The target was a DUF1573 domain-containing protein.

Target sequence: MKNLIVVMFVGLMTFSVNAQEKVAKIEFKETTIDYGTIEKGANGIRTFEFTNTGDAPLIISKASSTCGCTVPKKPKDPIMPGKTGEIEVKYDTKRVMPIRKTITVLSNADTPSVALKIKGEVIDPSKTSVLNAKKKSVMEQ

Starting nanobody, numbered sequentially along the chain: EVQLVESGGGVVQPGGSLRLSCVASRINSPPEYMAWYRQTPGNQRDWLATISLSGNAWYADSVKGRFTVSRDNAKNTVYLQMNSLRPEDTALYYCRDEVEGYWGQGTLVTVSS

Co-folded model of the target and the binder:
């Protein structure tokens, strides 16, 4: 009995070396999406695709940004080993300004916190056209 | 600090059954996802089952149909019902909080005739 317990204890010691390899792993296809230059009201939805490259189910526990202008949507269910998932991001394109936002994704992966970036700009040609027309009129006088 | 304590392990004959428990203490709210893993001597820790707060469950192919995960959120307890046990199920069994990454200490299951 004592020798049987010692054998199991030795097996437990080898386990602590192996525990590092049995985790979920998250690998994004890309971590930055550039909207480019888009007009006010354009489609603000973009998708970050990832793969669970690990050996355990991947659980996305949170996807968040600091701004209500950027609304992420995460999978509800675990992503099984070898399978893909996505973080959908909806940017409020009624905001006429540069796009520079970070989405934080938390998970049970070996990289438990991943920063996703969106960049670009939203323009309003109607306002720019009015300002240019007014400026031209003043200069012709 | 969150603590996870497994219990219910022991020695059982092939074909037998055991029910493991995992009690979480010092928590603010029940974890959204809890899981069971096991480790055999000389091998990596293997995922077995995951259960959501609402009771949805996922299983590794190796235990599907034999093992059932359940939870009692009022007691902050997760269970693993193990039926039709085989010698290859002999392992140290761990529960894990899959949201915060906490592990229990493990409970030993020995399946031997």
């Amino acid at each position: 009995m004592k020798n049987l317990i010692v054998v199991m204890f030795v097996g437990l010691m080898t386990f602590s070396v192996n525990a590092q390899e049995k985790v979920a792993k998250i690998e994004f296809k890309e971590t930055t999406i550039d909207y480019g230059t888009i007009e006010k009201g354009a489609n603000g939805i973009r998708t970050f695709e990832f793969t669970n490259t690990g050996d355990a189910p991947l659980i996305i526990s949170k996807a968040s940004s600091t701004c209500g202008c950027t609304v992420p949507k995460k999978p509800k269910d675990p992503i099984m080993p070898g399978k893909t998932g996505e973080i959908e991001v909806k940017y409020d394109t009624k905001r006429v300004m540069p796009i520079r936002k970070t989405i934080t994704v938390l998970s049970n992966a070996d990289t438990p916190s991943v920063a996703l970036k969106i960049k670009g700009e939203v323009i309003d040609p109607s306002k720019t056209s009015v300002l240019n027309a007014k400026k031209k009129s003043v200069m012709e006088q | 600090e969150v603590q996870l304590v497994e219990s219910g392990g022991g020695v059982v004959q092939p074909g037998g059954s055991l029910r493991l428990s995992c009690v979480a203490s010092r928590i603010n709210s029940p974890p959204e996802y809890m899981a069971w893993y096991r480790q055999t001597p000389g091998n990596q820790r293997d995922w077995l089952a995951t259960i959501s707060l609402s009771g949805n469950a996922w299983y590794a192919d190796s235990v599907k149909g034999r093992f059932t995960v359940s939870r009692d959120n009022a007691k902050n307890t997760v269970y693993l019902q193990m039926n039709s046990l085989r010698p290859e199920d002999t392992a140290l069994y761990y529960c894990r909080d899959e949201v915060e990454g906490y592990w229990g200490q493990g409970t030993l299951v020995t399946v031997s005739s």

None of these binders was made or assayed, so every structure and binding effect described here is a prediction.

The first mutant changed the binder's tyrosine 33 to serine, and there was reason to expect much weaker binding. Tyr33, in CDR1, had rested against the target's loop residues Ile59 and Pro78 and hydrogen-bonded to the backbone of its Lys76. With serine, no reliable binding pose emerged. Serine keeps a hydroxyl but has neither the reach nor the broad face of a ring, which probably left this nonpolar patch uncovered. The starting design remained the baseline.

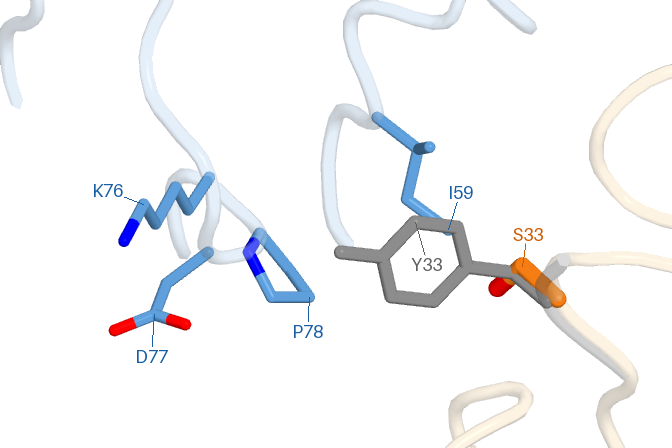
Tyrosine 33 to serine, overlaid on the earlier pose near target Ile59, Lys76, Asp77 and Pro78, with the old side chain gray, the new one orange and target residues blue. Here and below, any dashes link polar atoms that lie close in one sampled model; only those that persist from model to model count as bonds in the text.

With a mutation of tyrosine 33 to phenylalanine, recognition of the target was predicted to improve. The ring still lay against Ile59 and Pro78, although the hydrogen bond to Lys76 was gone, as was the contact between the binder's Tyr37 and the target's Ala56. A hydroxyl must shed water to enter an interface, and its hydrogen bond here may not have repaid that cost. This mutant became the baseline.

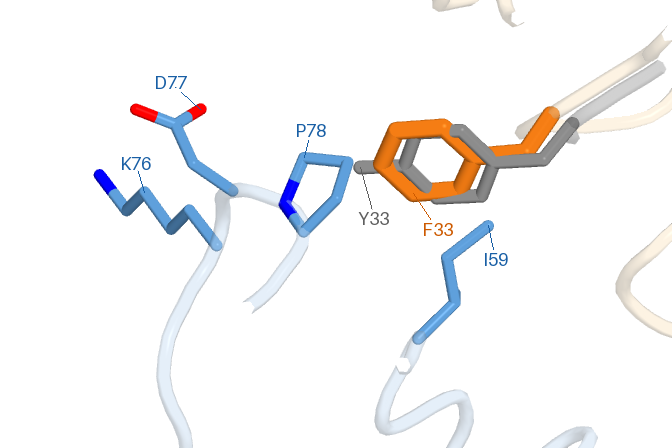
Tyrosine 33 to phenylalanine, with target Ile59, Lys76, Asp77 and Pro78.

A mutant changing serine 54 to aspartate was built from that baseline and was modelled as the stronger binder. Neither residue at this CDR2 position made lasting contact with the target, so the contacts did not explain the gain. Asp54 was carried forward alongside Phe33.

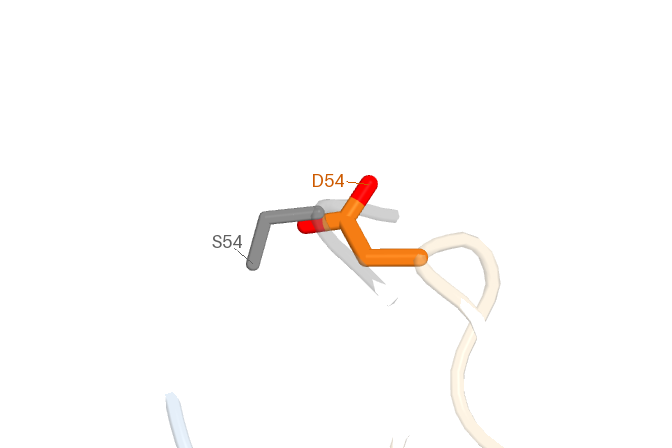
Serine 54 to aspartate, with no target residue near enough to draw.

Taken alone, phenylalanine 33 to threonine was expected to bind far less tightly than the baseline. Phe33 had covered the target's Ile59 and Pro78, whereas the threonine mutant could not be placed on the target with confidence. Its short, branched, partly polar side chain was probably unable to span the two residues. Phe33 stayed.

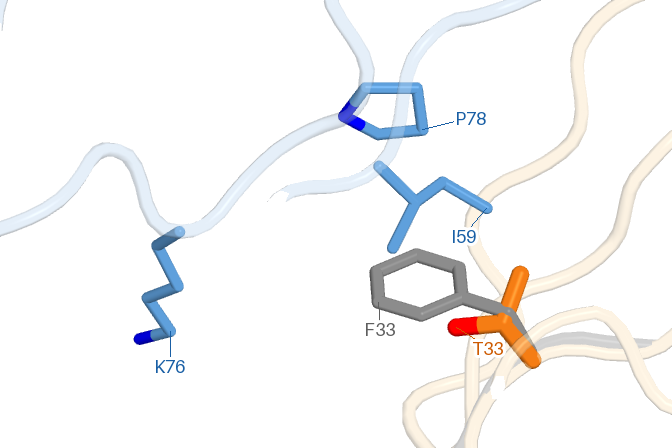
Phenylalanine 33 to threonine, overlaid on the earlier pose near target Ile59, Lys76 and Pro78.

For phenylalanine 33 to leucine, the computed verdict was strongly detrimental. The packing against Ile59 and Pro78 again gave way to an uncertain pose, and the mutation was dropped. Because leucine is thoroughly nonpolar, this suggested that hydrophobicity alone was insufficient. A flat aromatic face can stack against a proline ring in a way that a branched aliphatic chain cannot.

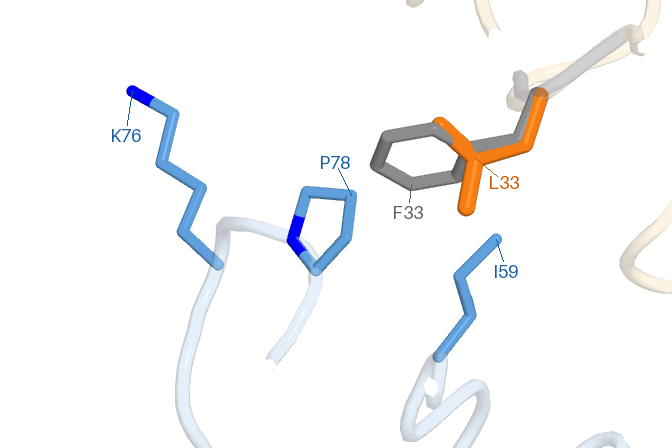
Phenylalanine 33 to leucine, overlaid on the earlier pose near target Ile59, Lys76 and Pro78.

There was reason to expect that tryptophan 58 to isoleucine would weaken binding greatly. In the baseline, this CDR2 tryptophan lay across the target's Asp77, Pro78 and Met80, but the mutant had no dependable pose. Isoleucine offers much less surface than an indole ring, and the result hinted that the loop around Pro78 needed broad coverage from this side too. Trp58 was retained.

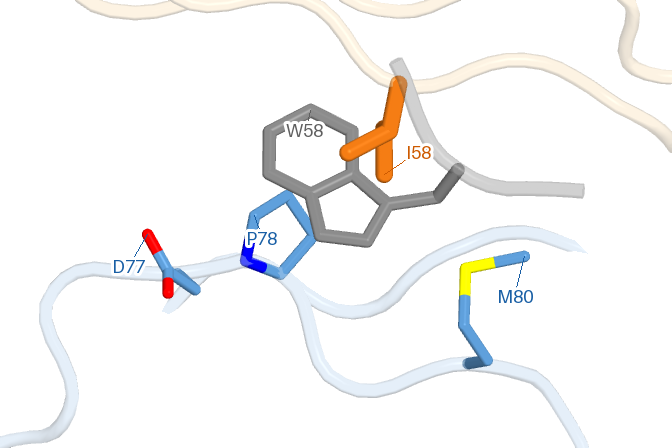
Tryptophan 58 to isoleucine, with target Asp77, Pro78 and Met80.

On changing phenylalanine 33 to alanine, recognition was predicted to deteriorate sharply. Only a methyl group remained where the ring had met Ile59 and Pro78, and no convincing complex was found. Alanine adds neither bulk nor polarity, so the loss of the ring itself was the likeliest cause. The baseline stood.

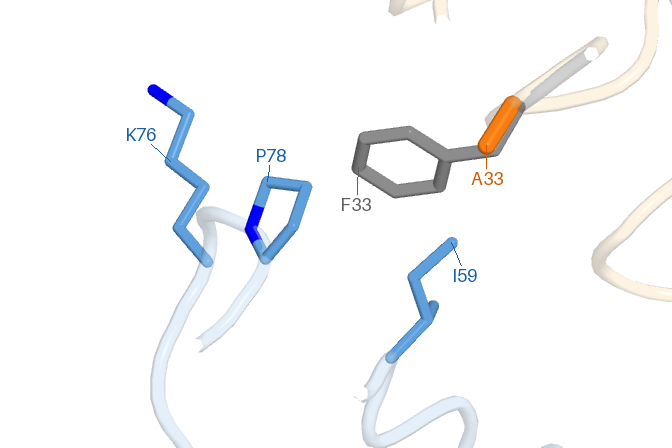
Phenylalanine 33 to alanine, overlaid on the earlier pose near target Ile59, Lys76 and Pro78.

The mutant carrying phenylalanine 33 to tryptophan was computed to be a stronger binder than the baseline. Trp33 kept the contacts with Ile59 and Pro78, while the pose shifted and the binder's framework Trp47 gained contacts with the target's Ala56 and Met80. The larger ring may have covered the patch more fully, and the new seating may have helped as well. A mutation can thus alter contacts beyond its own. Trp33 joined Asp54 in the baseline.

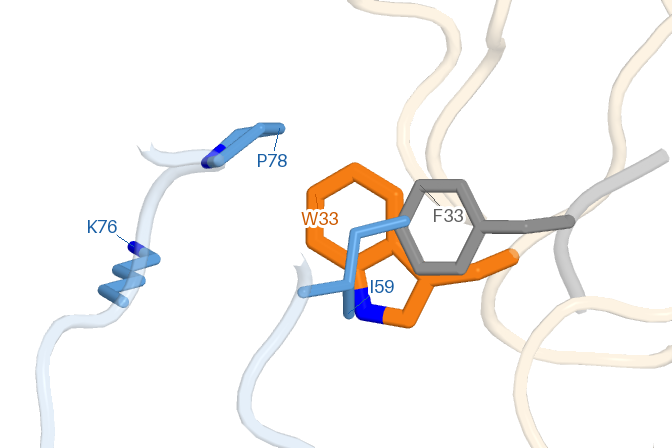
Phenylalanine 33 to tryptophan, with target Ile59, Lys76 and Pro78.

On its own, glutamate 98 to aspartate was expected to make the binder hold the target less tightly. Glu98, in CDR3, had packed against the target's Ile59 and Asn108 and hydrogen-bonded to the latter. In a shifted pose, Asp98 touched only Ile59. Both side chains carry the same charge, but aspartate is one methylene shorter, so reach was probably what mattered. Glu98 was kept.

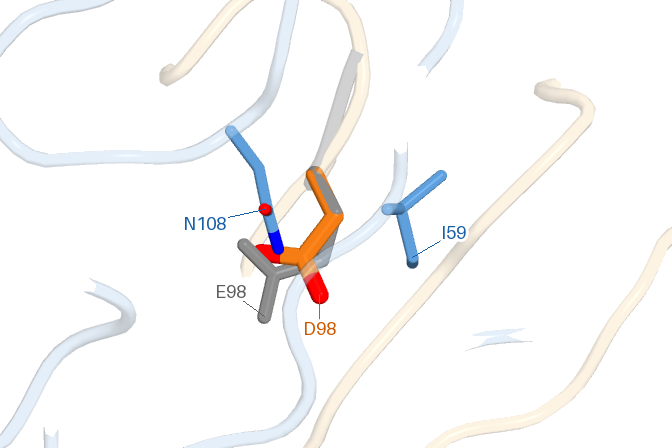
Glutamate 98 to aspartate, with the old binder overlaid on the new pose near target Ile59 and Asn108.

The predicted verdict on valine 99 to histidine was heavily unfavorable. Val99, also in CDR3, had sat against Ser61 on a target strand. The mutant adopted a different pose, in which His99 had no stable partner. A bulkier, more polar ring may have fitted poorly where the compact valine had been, and the mutation was discarded.

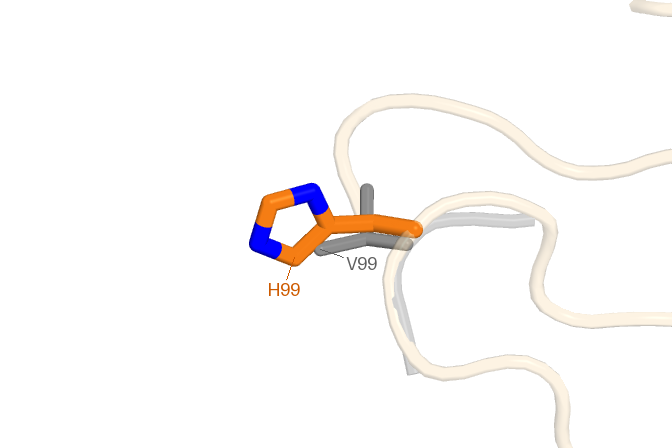
Valine 99 to histidine, with the old binder overlaid on the new pose and no target residue near enough to draw.

With arginine 96 to asparagine, there was reason to expect much weaker binding. Arg96, at the base of CDR3, had only grazed the target's Asn108. Asn96 formed a hydrogen bond to the backbone of the target's Thr66, but in a different pose, so this bond was no simple addition to the existing interface. Arginine's faint contact hardly accounted for so large a loss. It was left in place.

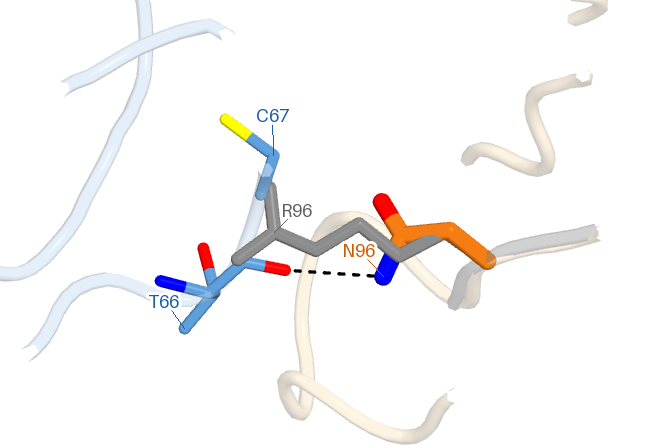
Arginine 96 to asparagine, with the old binder overlaid on the new pose near target Thr66 and Cys67.

With arginine 96 to tyrosine, recognition was predicted to decline steeply. The glancing contact with Asn108 gave way to no trustworthy pose at all. Since both a small amide and a large ring had fared badly, arginine's charge or flexible length may have mattered, perhaps by supporting the shape of CDR3. The contacts could not settle this, and Arg96 stayed.

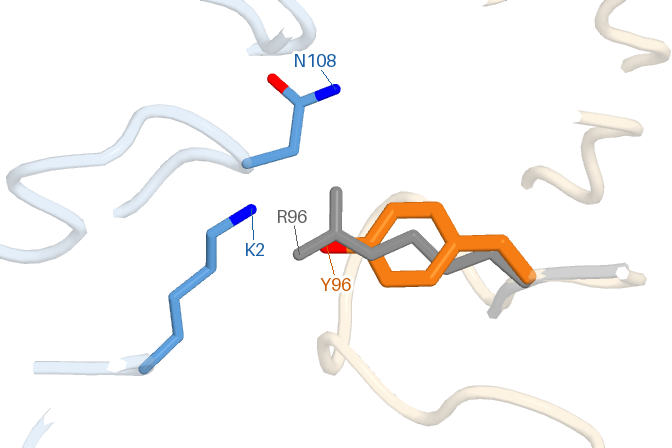
Arginine 96 to tyrosine, overlaid on the earlier pose near target Lys2 and Asn108.

A mutant returning tryptophan 33 to tyrosine was built from the baseline and was modelled as by far the weaker binder. The pose shifted, and Tyr33 packed against Ile59 and Pro78 and recovered its hydrogen bond to the Lys76 backbone. Tyrosine had now trailed both phenylalanine and tryptophan despite that bond, suggesting that this site valued nonpolar ring surface over a hydroxyl. Trp33 was retained.

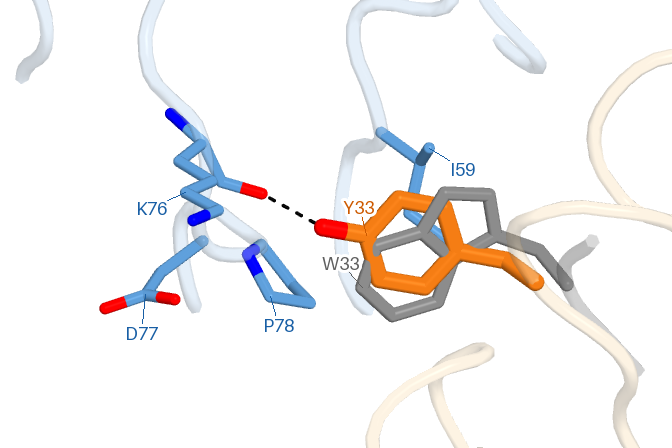
Tryptophan 33 to tyrosine, with target Ile59, Lys76, Asp77 and Pro78.

Taken alone, glycine 101 to leucine was expected to bind more tightly than the baseline. Gly101, in CDR3, had no side chain and no persistent contact with the target. With a shift in pose, Leu101 settled against the target's loop residues Asn108 and Pro112. It probably buried surface that had gone unused, with the proline ring a natural partner for a nonpolar chain. Leu101 entered the baseline.

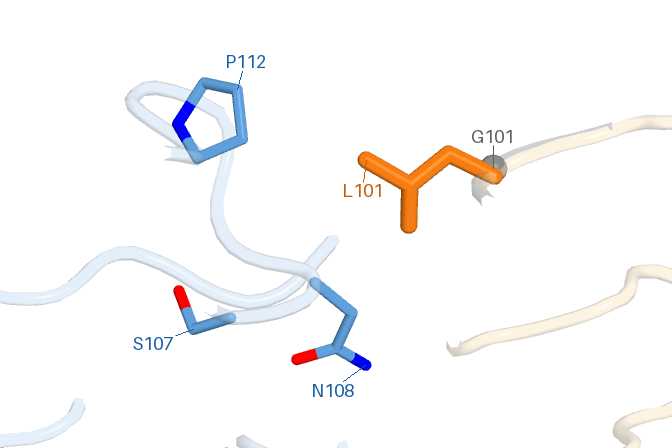
Glycine 101 to leucine, with the old binder overlaid on the new pose near target Ser107, Asn108 and Pro112.

Valine 99 to histidine was tried again, now with Leu101 present, and the computed verdict was detrimental. This time His99 preserved valine's contact with the target's Ser61, but the binder's Trp58 lost its contact with the target's Asp77. The penalty was smaller than before, perhaps because Leu101 steadied the pose, yet histidine still seemed to be accommodated at a cost elsewhere. Val99 stayed.

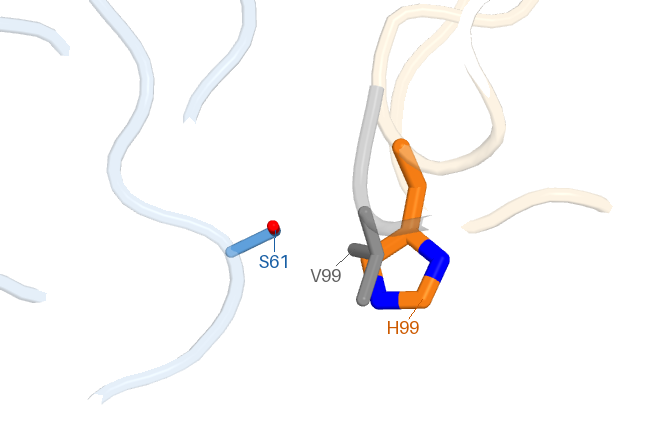
Valine 99 to histidine, with target Ser61.

The best design overall combined tyrosine 33 to tryptophan, serine 54 to aspartate and glycine 101 to leucine. It was predicted to bind far better than the starting nanobody, and its interface was modelled with confidence.

Final sequence: EVQLVESGGGVVQPGGSLRLSCVASRINSPPEWMAWYRQTPGNQRDWLATISLDGNAWYADSVKGRFTVSRDNAKNTVYLQMNSLRPEDTALYYCRDEVELYWGQGTLVTVSS

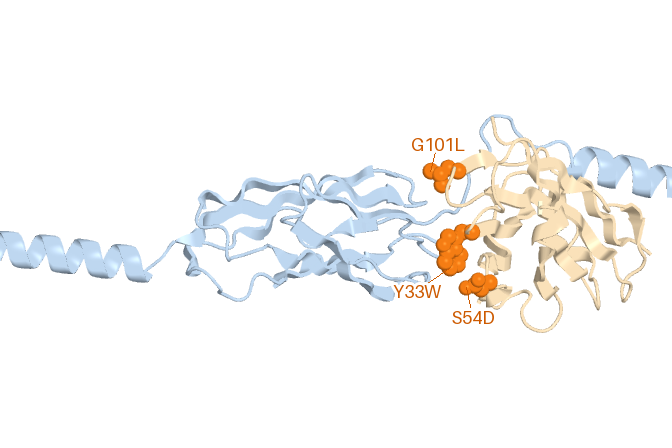
The whole final complex, with the target pale blue, the binder pale orange and the side chains that differ from the start as orange spheres.

For this target, the predictions favored aromatic coverage of the loop surface around its Ile59 and Pro78. Binder position 33 did best with tryptophan, followed by phenylalanine and then tyrosine. Trp58 covered the target's Asp77 and Pro78, while Trp47 met its Ala56, Pro57 and Met80. In CDR3, the predictions favored a glutamate at 98 long enough to hydrogen-bond to the target's Asn108, a compact valine at 99 against its Ser61, and a leucine at 101 against its Asn108 and Pro112. Arg96 and Asp54 were also preferred, for reasons the contacts did not reveal.

The framework supplied further contacts, though none was tested by mutation. Binder residues 44 to 46 ran along the target's Gln20 to Lys22, with backbone hydrogen bonds from Arg45 and a salt bridge between Asp46 and Lys22, and the binder's Trp103 met Glu21. The binder's Pro41, Thr90 and Leu108 lay against the target's helical Phe9, Leu12 and Met13.

The predictions disfavored small or aliphatic residues at 33, isoleucine at 58, a shorter acid at 98, histidine at 99, and asparagine or tyrosine at 96. They also gave no support to trading a well-seated side chain for a hydrogen bond.